# A nanobody against Bacillus Prp

The site on Prp, the ribosomal processing cysteine protease from Bacillus, poses a mixed chemical problem. Aromatic and small side chains lie beside acidic ones on a helical surface, flanked by strands and loops, so a binder must cover nonpolar surface while accommodating nearby charges. Every structure and binding outcome described here is a computed prediction, not a measurement.

Target sequence: MIEINITRASNQLLKSVTISGHAEYDEPGKDIVCAGVSAVTFGAANAVEELCGIALHVEQGKSGFLRFVIPTGMDGDKLEKTHFLMEGMLVSLKTIEESYSDFIKITTN

Starting nanobody (VHH) sequence: DVQLVESGGGLVQPGGSLRLSCAASESISNIIFIAWYRQGPGEQRELVAVIFSSGSTMYADSVKGRFTISRDNAKNMVYLLMSNLRPEDTAVYYCNRNLFGPWGQGTQVTVSS

The predicted pose of the binder on its target:
Amino acid sequence: MIEINITRASNQLLKSVTISGHAEYDEPGKDIVCAGVSAVTFGAANAVEELCGIALHVEQGKSGFLRFVIPTGMDGDKLEKTHFLMEGMLVSLKTIEESYSDFIKITTN
Amino acid sequence: DVQLVESGGGLVQPGGSLRLSCAASESISNIIFIAWYRQGPGEQRELVAVIFSSGSTMYADSVKGRFTISRDNAKNMVYLLMSNLRPEDTAVYYCNRNLFGPWGQGTQVTVSS
């Protein structure tokens, strides 16, 4: 099962996204979910960099395969656009979860 | 079904350099991204670097400024140039086109004096 953990700041802005789970799989449909989650998450991170000029922090070794941390201190325009793209990522991940709940679980802490 | 094979690992002293290779069995020009991961002894596998088909790159914070990912579409190769290596870079390195596998055998990098 793919596990996605979302954290939000006190003002409800996305703070971090952590992706974990055991990657060895042989079940029908799991390949599609793995490819979709990979494309949506890396695609969103790339879009933030290309469109907003903001590089997400990529943390290692503490909480899973991959942890993205949204930087603080952005001006209002960059802040708004960055978080809009990351919320779009979360909507896309929730859409996958709705169809493939046996393979993916999203949790907000 | 693109197969990715890692090579180029070895034993190196601290401060040294290595270039890892990821050889693809088919064209990589239509692959949206390829990434390098590493797994140290007793550690979870972690992202190191990503290269997108556009040429855009992403790096884990701990390797920024020391590692460079690149691709050669004509040769179906992705490279990881590792410079200023440290003992904490010791790991098996894997390349993959998604976050979850399946994983190849990887290539061992050992940074030790």

Numbering runs sequentially along each chain, not by an antibody scheme. Each round makes substitutions in the incumbent, the best binder so far, and is compared with it.

## Round 1: position 56

The binder takes arginine in place of Ser56, a CDR2 residue that hydrogen-bonds to target Glu50. Predicted binding is unchanged, and the incumbent stays. Arginine forms salt bridges with target Glu49 and Glu50 and a hydrogen bond to Asn46. The cost of desolvating these charges may cancel the benefit.

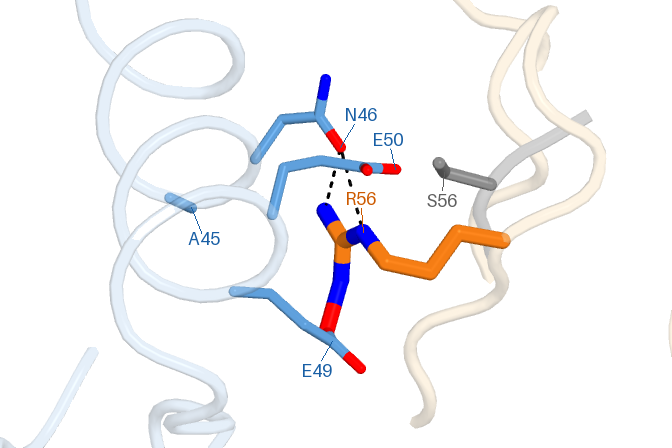
Arginine in place of Ser56 near target Asn46, Glu49 and Glu50, with the old side chain gray, the new one orange and target residues blue. Dashes in these pictures mark polar contacts in a single prediction; only those that persist from model to model count as bonds in the text.

## Round 2: positions 52, 98 and 102

Asparagine goes in place of CDR2 Phe52, which rests against target Phe42 and Asn46. In CDR3, aspartate replaces Asn98 and leucine replaces Pro102, which graze target Ser38 and Tyr25 respectively. Predicted affinity is far lower, and the set is dropped. No reliable complex emerges. Losing the aromatic contact is a plausible cause, but the substitutions cannot be separated.

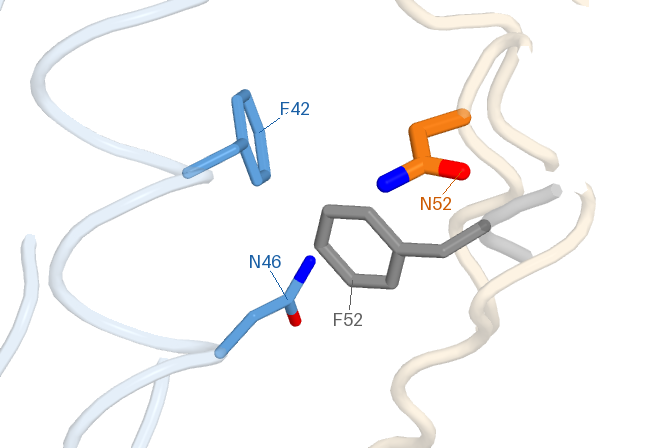
Asparagine in place of Phe52, beside target Phe42 and Asn46.

## Round 3: position 98

This round puts arginine in place of Asn98, at the fringe of target Ser38. Predicted binding is much weaker, so asparagine stays. The binder has no dependable placement, suggesting that this lightly contacting position tolerates bulk or charge poorly.

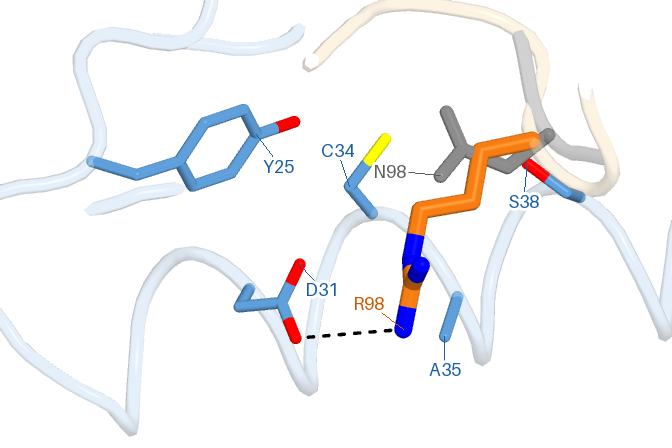
Arginine in place of Asn98, with target Tyr25, Asp31, Cys34 and Ser38.

## Round 4: position 99

Methionine comes in place of CDR3 Leu99, which contacts target Ile19, Ser38, Phe42 and Leu66. Predicted binding is stronger, and this becomes the incumbent. Methionine keeps those contacts and a backbone hydrogen bond to Ser38, and also reaches target Phe65. Its longer, flexible chain probably fills this hydrophobic recess better.

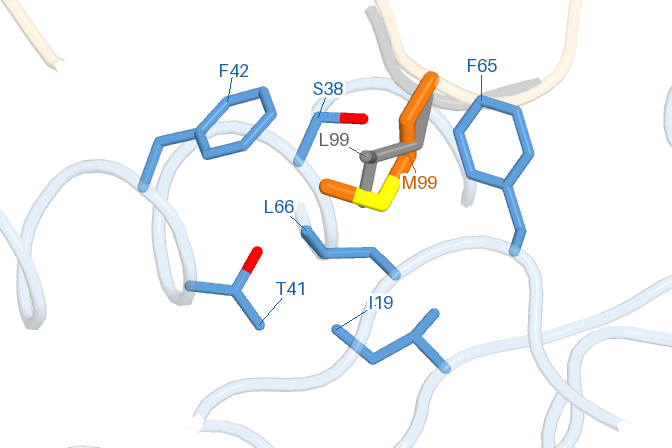
Methionine in place of Leu99, among target Ile19, Ser38, Phe42, Phe65 and Leu66.

## Round 5: position 50

The substitution is tyrosine in place of CDR2 Val50, which sits against target Phe42. Predicted binding is sharply reduced, and valine is retained. Tyrosine still meets Phe42, but binder Met58 loses that contact, Phe33 leaves target Ser38, and Asp61 loses its backbone hydrogen bond to target Val58. The ring likely crowds its neighbours.

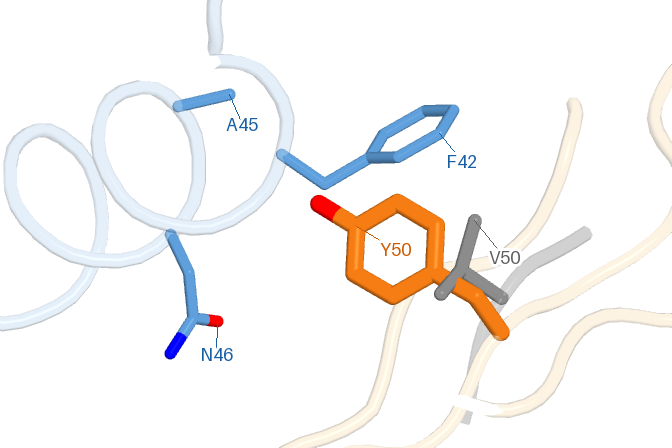
Tyrosine in place of Val50, near target Phe42, Ala45 and Asn46.

## Round 6: positions 58 and 99

Isoleucine goes in place of both Met58 and Met99. The former, in CDR2, touches target Phe42, Val58 and Phe68, while the latter occupies the recess by target Ile19. Predicted affinity is about the same, so both methionines stay. Ile58 touches only target Ala45 and Ile99 loses Ile19. New contacts from binder Glu46 and Asp61 may compensate.

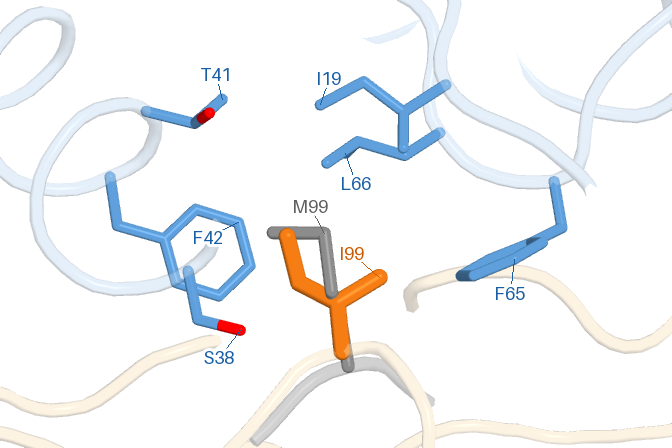
Isoleucine in place of Met99, among target Ile19, Ser38, Phe42, Phe65 and Leu66.

## Round 7: position 56

Arginine in place of Ser56, the partner of target Glu50, is now tried alongside Met99. Predicted binding is again unchanged, and serine remains. Arginine hydrogen-bonds to target Asn46 and pairs with Glu50, apparently an even trade for serine's hydrogen bond.

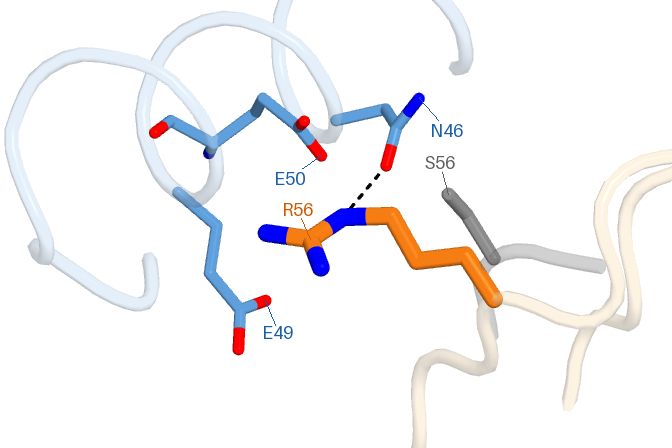
Arginine in place of Ser56, facing target Asn46, Glu49 and Glu50.

## Round 8: positions 32 and 56

The binder receives proline in place of CDR1 Ile32, which has no lasting target contact, and arginine in place of Ser56, beside target Glu50. Predicted binding is improved, and both enter the incumbent. Arg56 bridges target Glu49 and Glu50, while framework Gln44, Glu46 and Leu47 gain hydrogen bonds to the target backbone at Gly64, Gly61 and Phe65 respectively.

Since arginine alone was neutral, the gain seems to need proline, alone or in combination. Pro32 makes no steady contact either, but may stiffen CDR1.

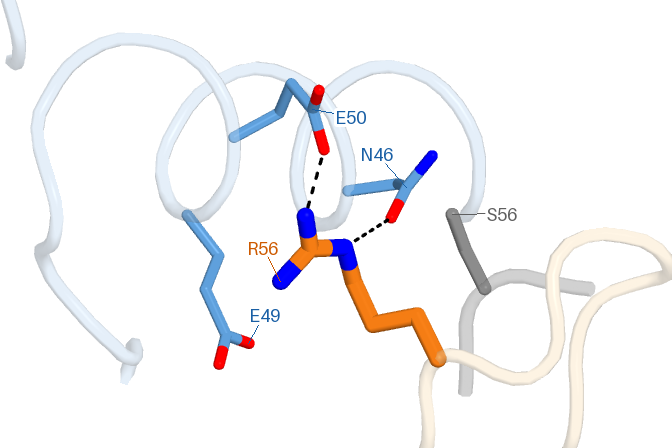
Arginine in place of Ser56, alongside target Asn46, Glu49 and Glu50.

## Round 9: positions 33 and 52

Leucine goes in place of CDR1 Phe33, which covers target Ser38, Ala39 and Phe42, and aspartate in place of Phe52, against target Phe42 and Asn46. Predicted affinity is much lower, and neither is kept. The model finds no trustworthy arrangement. Removing both rings probably strips Phe42 of its cover, though either change could be responsible.

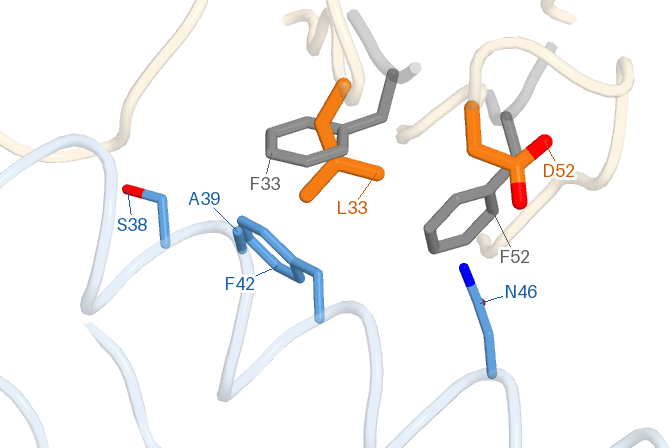
Leucine in place of Phe33 and aspartate in place of Phe52, around target Ser38, Ala39, Phe42 and Asn46.

## Round 10: positions 33 and 50

Here tyrosine stands in place of Phe33 and proline in place of Val50, both neighbours of target Phe42. Predicted binding is far weaker, leaving the incumbent as it is. The new residues keep the old contacts, but binder Glu46 and Leu47 lose hydrogen bonds to the target backbone. Proline may distort its strand, although the tyrosine hydroxyl could also contribute.

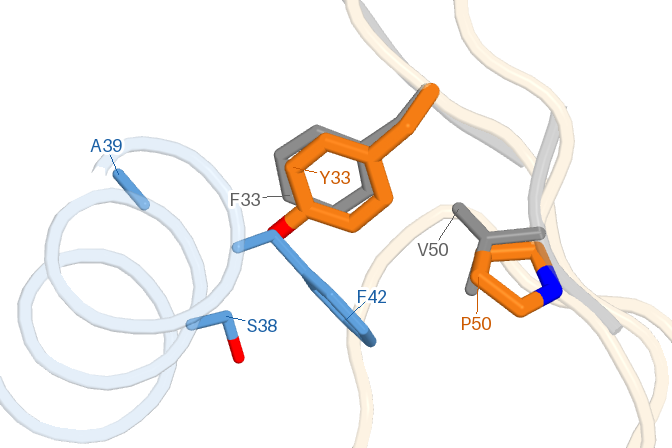
Tyrosine in place of Phe33 and proline in place of Val50, with target Ser38, Ala39 and Phe42.

## Round 11: position 30

Serine is tried in place of Asn30, a CDR1 residue without persistent target contact. Predicted binding is essentially unchanged, and asparagine stays. Serine does not engage the target either, consistent with a position outside the interface.

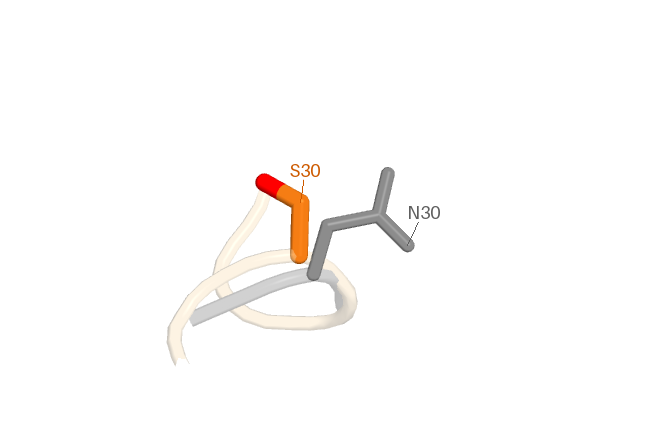
Serine in place of Asn30, with no target residue near enough to draw.

## Round 12: positions 57, 58 and 100

In CDR2, proline goes in place of Thr57, which brushes target Glu49, and leucine in place of Met58, which contacts target Ala45 and Phe68. In CDR3, proline replaces Phe100, which lies among target Ile2, Ile19, Ala23, Cys34, Val37 and Phe65. Predicted affinity is higher, and all three are carried forward.

The binder shifts position. Pro57 still only skims Glu49, Leu58 meets target Val58, and Pro100 rests on target Asp31 and Ile32. Binder Met99 leaves Ile19, while framework Glu43 gains a salt bridge and Gln44 a backbone hydrogen bond with target Lys62. The new seating may outweigh the lost hydrophobic contacts, but no single substitution can be credited.

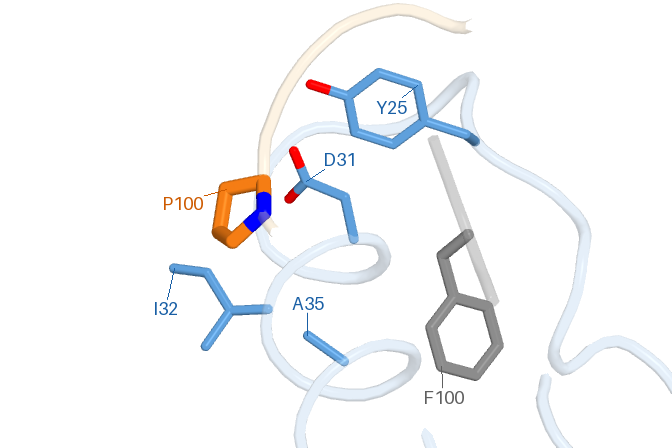
Proline in place of Phe100 near target Tyr25, Asp31, Ile32 and Ala35, with the old binder laid onto the new pose.

## Round 13: position 56

The binder takes glutamate in place of Arg56, which hydrogen-bonds to target Asn46 and pairs with Glu49. Predicted binding is greatly reduced, so arginine stays. The new carboxylate sits close to target Glu50. Repulsion likely explains why this acidic patch accepts serine or arginine but not glutamate.

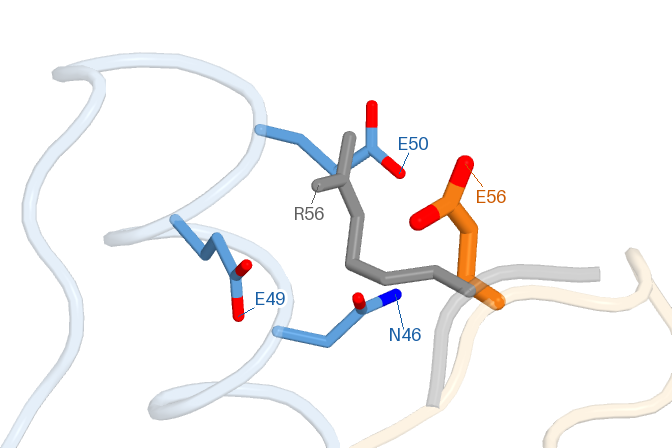
Glutamate in place of Arg56, near target Asn46, Glu49 and Glu50.

## Round 14: positions 52, 58 and 101

Methionine goes in place of Phe52, against target Phe42 and Asn46, and isoleucine in place of Leu58, against target Val58. Serine replaces CDR3 Gly101, which grazes target Tyr25 and Asp31. Predicted binding is much weaker, and the set is discarded. The complex is too uncertain to interpret. Isoleucine was tolerated at 58 in an earlier combination, so suspicion leans toward the lost ring or the lost glycine.

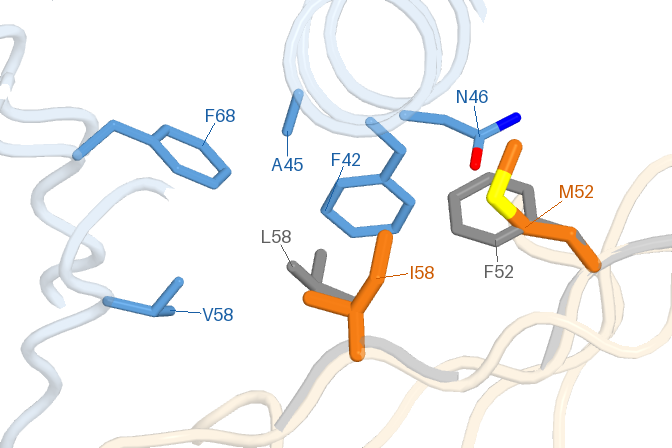
Methionine in place of Phe52 and isoleucine in place of Leu58 near target Phe42, Asn46, Val58 and Phe68, with the variant laid onto the earlier design's pose.

## Round 15: positions 59 and 101

This round puts histidine in place of CDR2 Tyr59, at the edge of target Val58, and asparagine in place of Gly101, near target Tyr25 and Asp31. Predicted affinity is about level, and the incumbent stands. His59 merely brushes Val58 and Asn101 Tyr25, so both positions appear peripheral, and glycine seems dispensable.

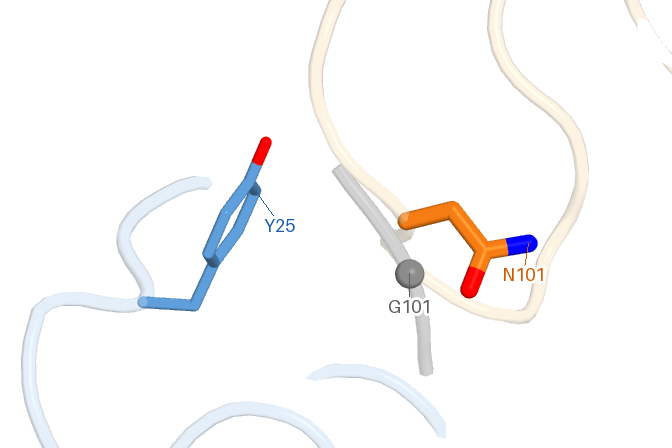
Asparagine in place of Gly101, beside target Tyr25.

## Round 16: positions 56, 100 and 101

Leucine comes in place of Arg56, the partner of target Asn46 and Glu49. Glutamine replaces Pro100, which rests on target Asp31 and Ile32, and aspartate replaces Gly101, near target Tyr25. Predicted binding is far weaker, and none is adopted.

Leu56 touches target Glu49 and Glu50 without polar bonds, Gln100 meets target Cys34, and Asp101 contacts target Tyr25 and pairs with Lys30. The binder moves, and its Gln44 lets go of target Lys62 and Ser63. That displacement may outweigh the new salt bridge, though the individual effects are unresolved.

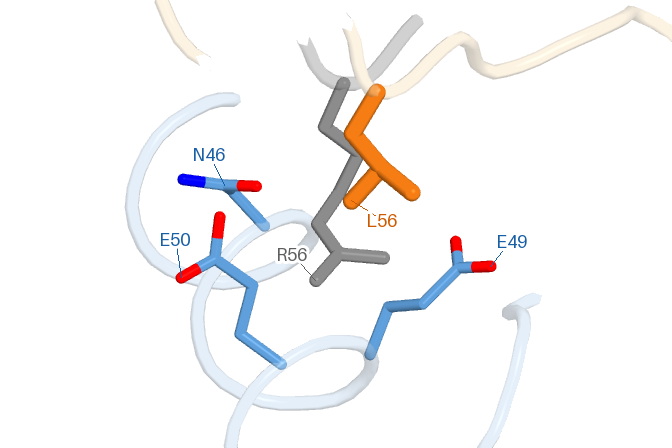
Leucine in place of Arg56, with target Asn46, Glu49 and Glu50.

## Round 17: positions 52 and 58

Tyrosine goes in place of both Phe52, against target Phe42 and Asn46, and Leu58, against target Val58. Predicted affinity is markedly lower, so the incumbent is kept. No credible binding mode appears. A buried hydroxyl at 52 or excess bulk at 58 could be the cause.

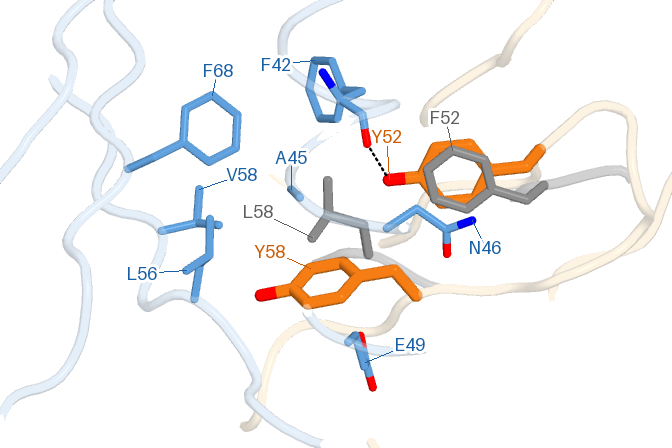
Tyrosines in place of Phe52 and Leu58, near target Phe42, Asn46, Glu49, Val58 and Phe68.

## Round 18: position 50

Glutamate is introduced in place of Val50, against target Phe42. Predicted binding is severely reduced, and valine stays. The model cannot place the binder with confidence, plausibly because a longer, charged side chain suits this tight nonpolar spot poorly.

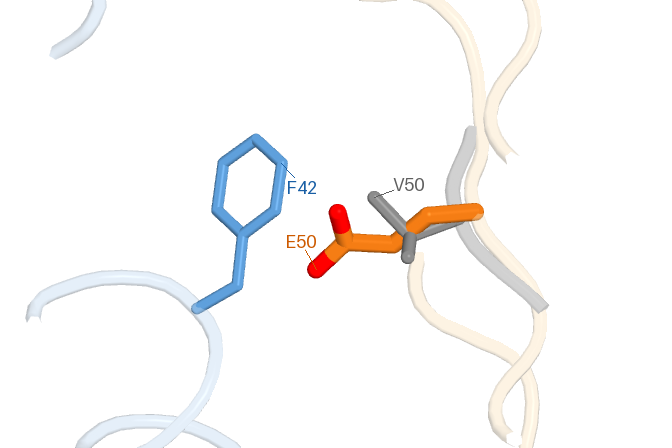
Glutamate in place of Val50 by target Phe42, with the variant laid onto the earlier design's pose.

## Round 19: position 50

The binder receives isoleucine in place of Val50, again at target Phe42. Predicted binding is much weaker, and valine is retained. Isoleucine still touches Phe42, but the binder shifts, breaking the Glu43 salt bridge and Gln44 backbone hydrogen bond to target Lys62. Even one extra carbon seems to upset the fit.

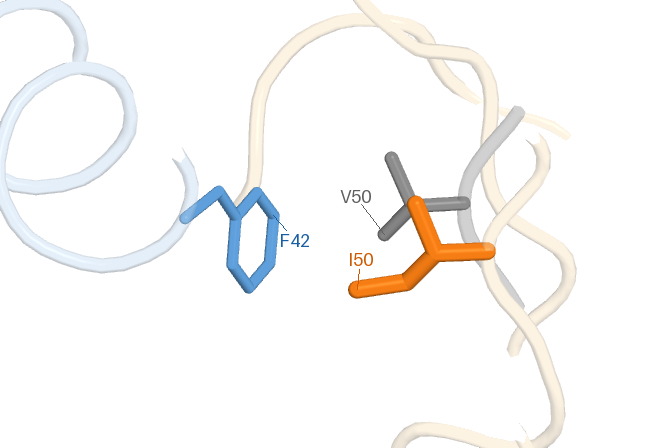
Isoleucine in place of Val50, against target Phe42.

## The resulting design

The best design is the incumbent from round 12, which differs from the start by Pro32, Arg56, Pro57, Leu58, Met99 and Pro100. Its predicted binding is far stronger than that of the starting nanobody, and its interface is modelled with confidence.

Final sequence: DVQLVESGGGLVQPGGSLRLSCAASESISNIPFIAWYRQGPGEQRELVAVIFSSGRPLYADSVKGRFTISRDNAKNMVYLLMSNLRPEDTAVYYCNRNMPGPWGQGTQVTVSS

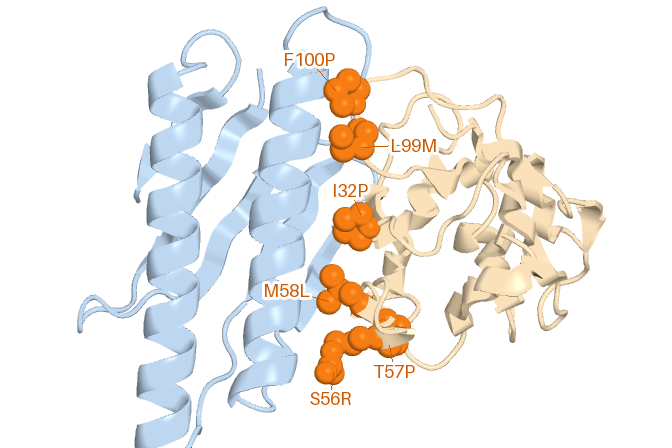
The whole final complex, with the target pale blue, the binder pale orange and side chains that differ from the start as orange spheres.

## What this target wants

The predictions favor a close-fitting nonpolar cover for target Phe42, made by binder Phe33, Leu47, Val50 and Phe52. Position 50 appears to need valine's size and shape. Both phenylalanines are best kept, although they were only replaced alongside other substitutions.

They also favor preserving the polar contacts along target residues 58 to 62. Binder Asp61 bonds to target Val58, Leu47 and Ser62 to target Gln60, and Glu43, Gln44, Glu46 and Glu88 to target Lys62. Facing target Glu49 and Glu50, binder position 56 suits arginine or serine, and position 58 accepts a medium-sized nonpolar side chain.

In CDR3, the favored arrangement has Asn98 against target Ser38 and Pro100 on target Asp31 and Ile32. Met99 helped in the earlier pose but is not among the final contacts. The prolines at 32, 57 and 100 are worth keeping, though none was tested alone.

The predictions argue against larger or charged residues at binder position 50, an acid at 56, arginine at 98, and changes that pull the framework away from target Lys62.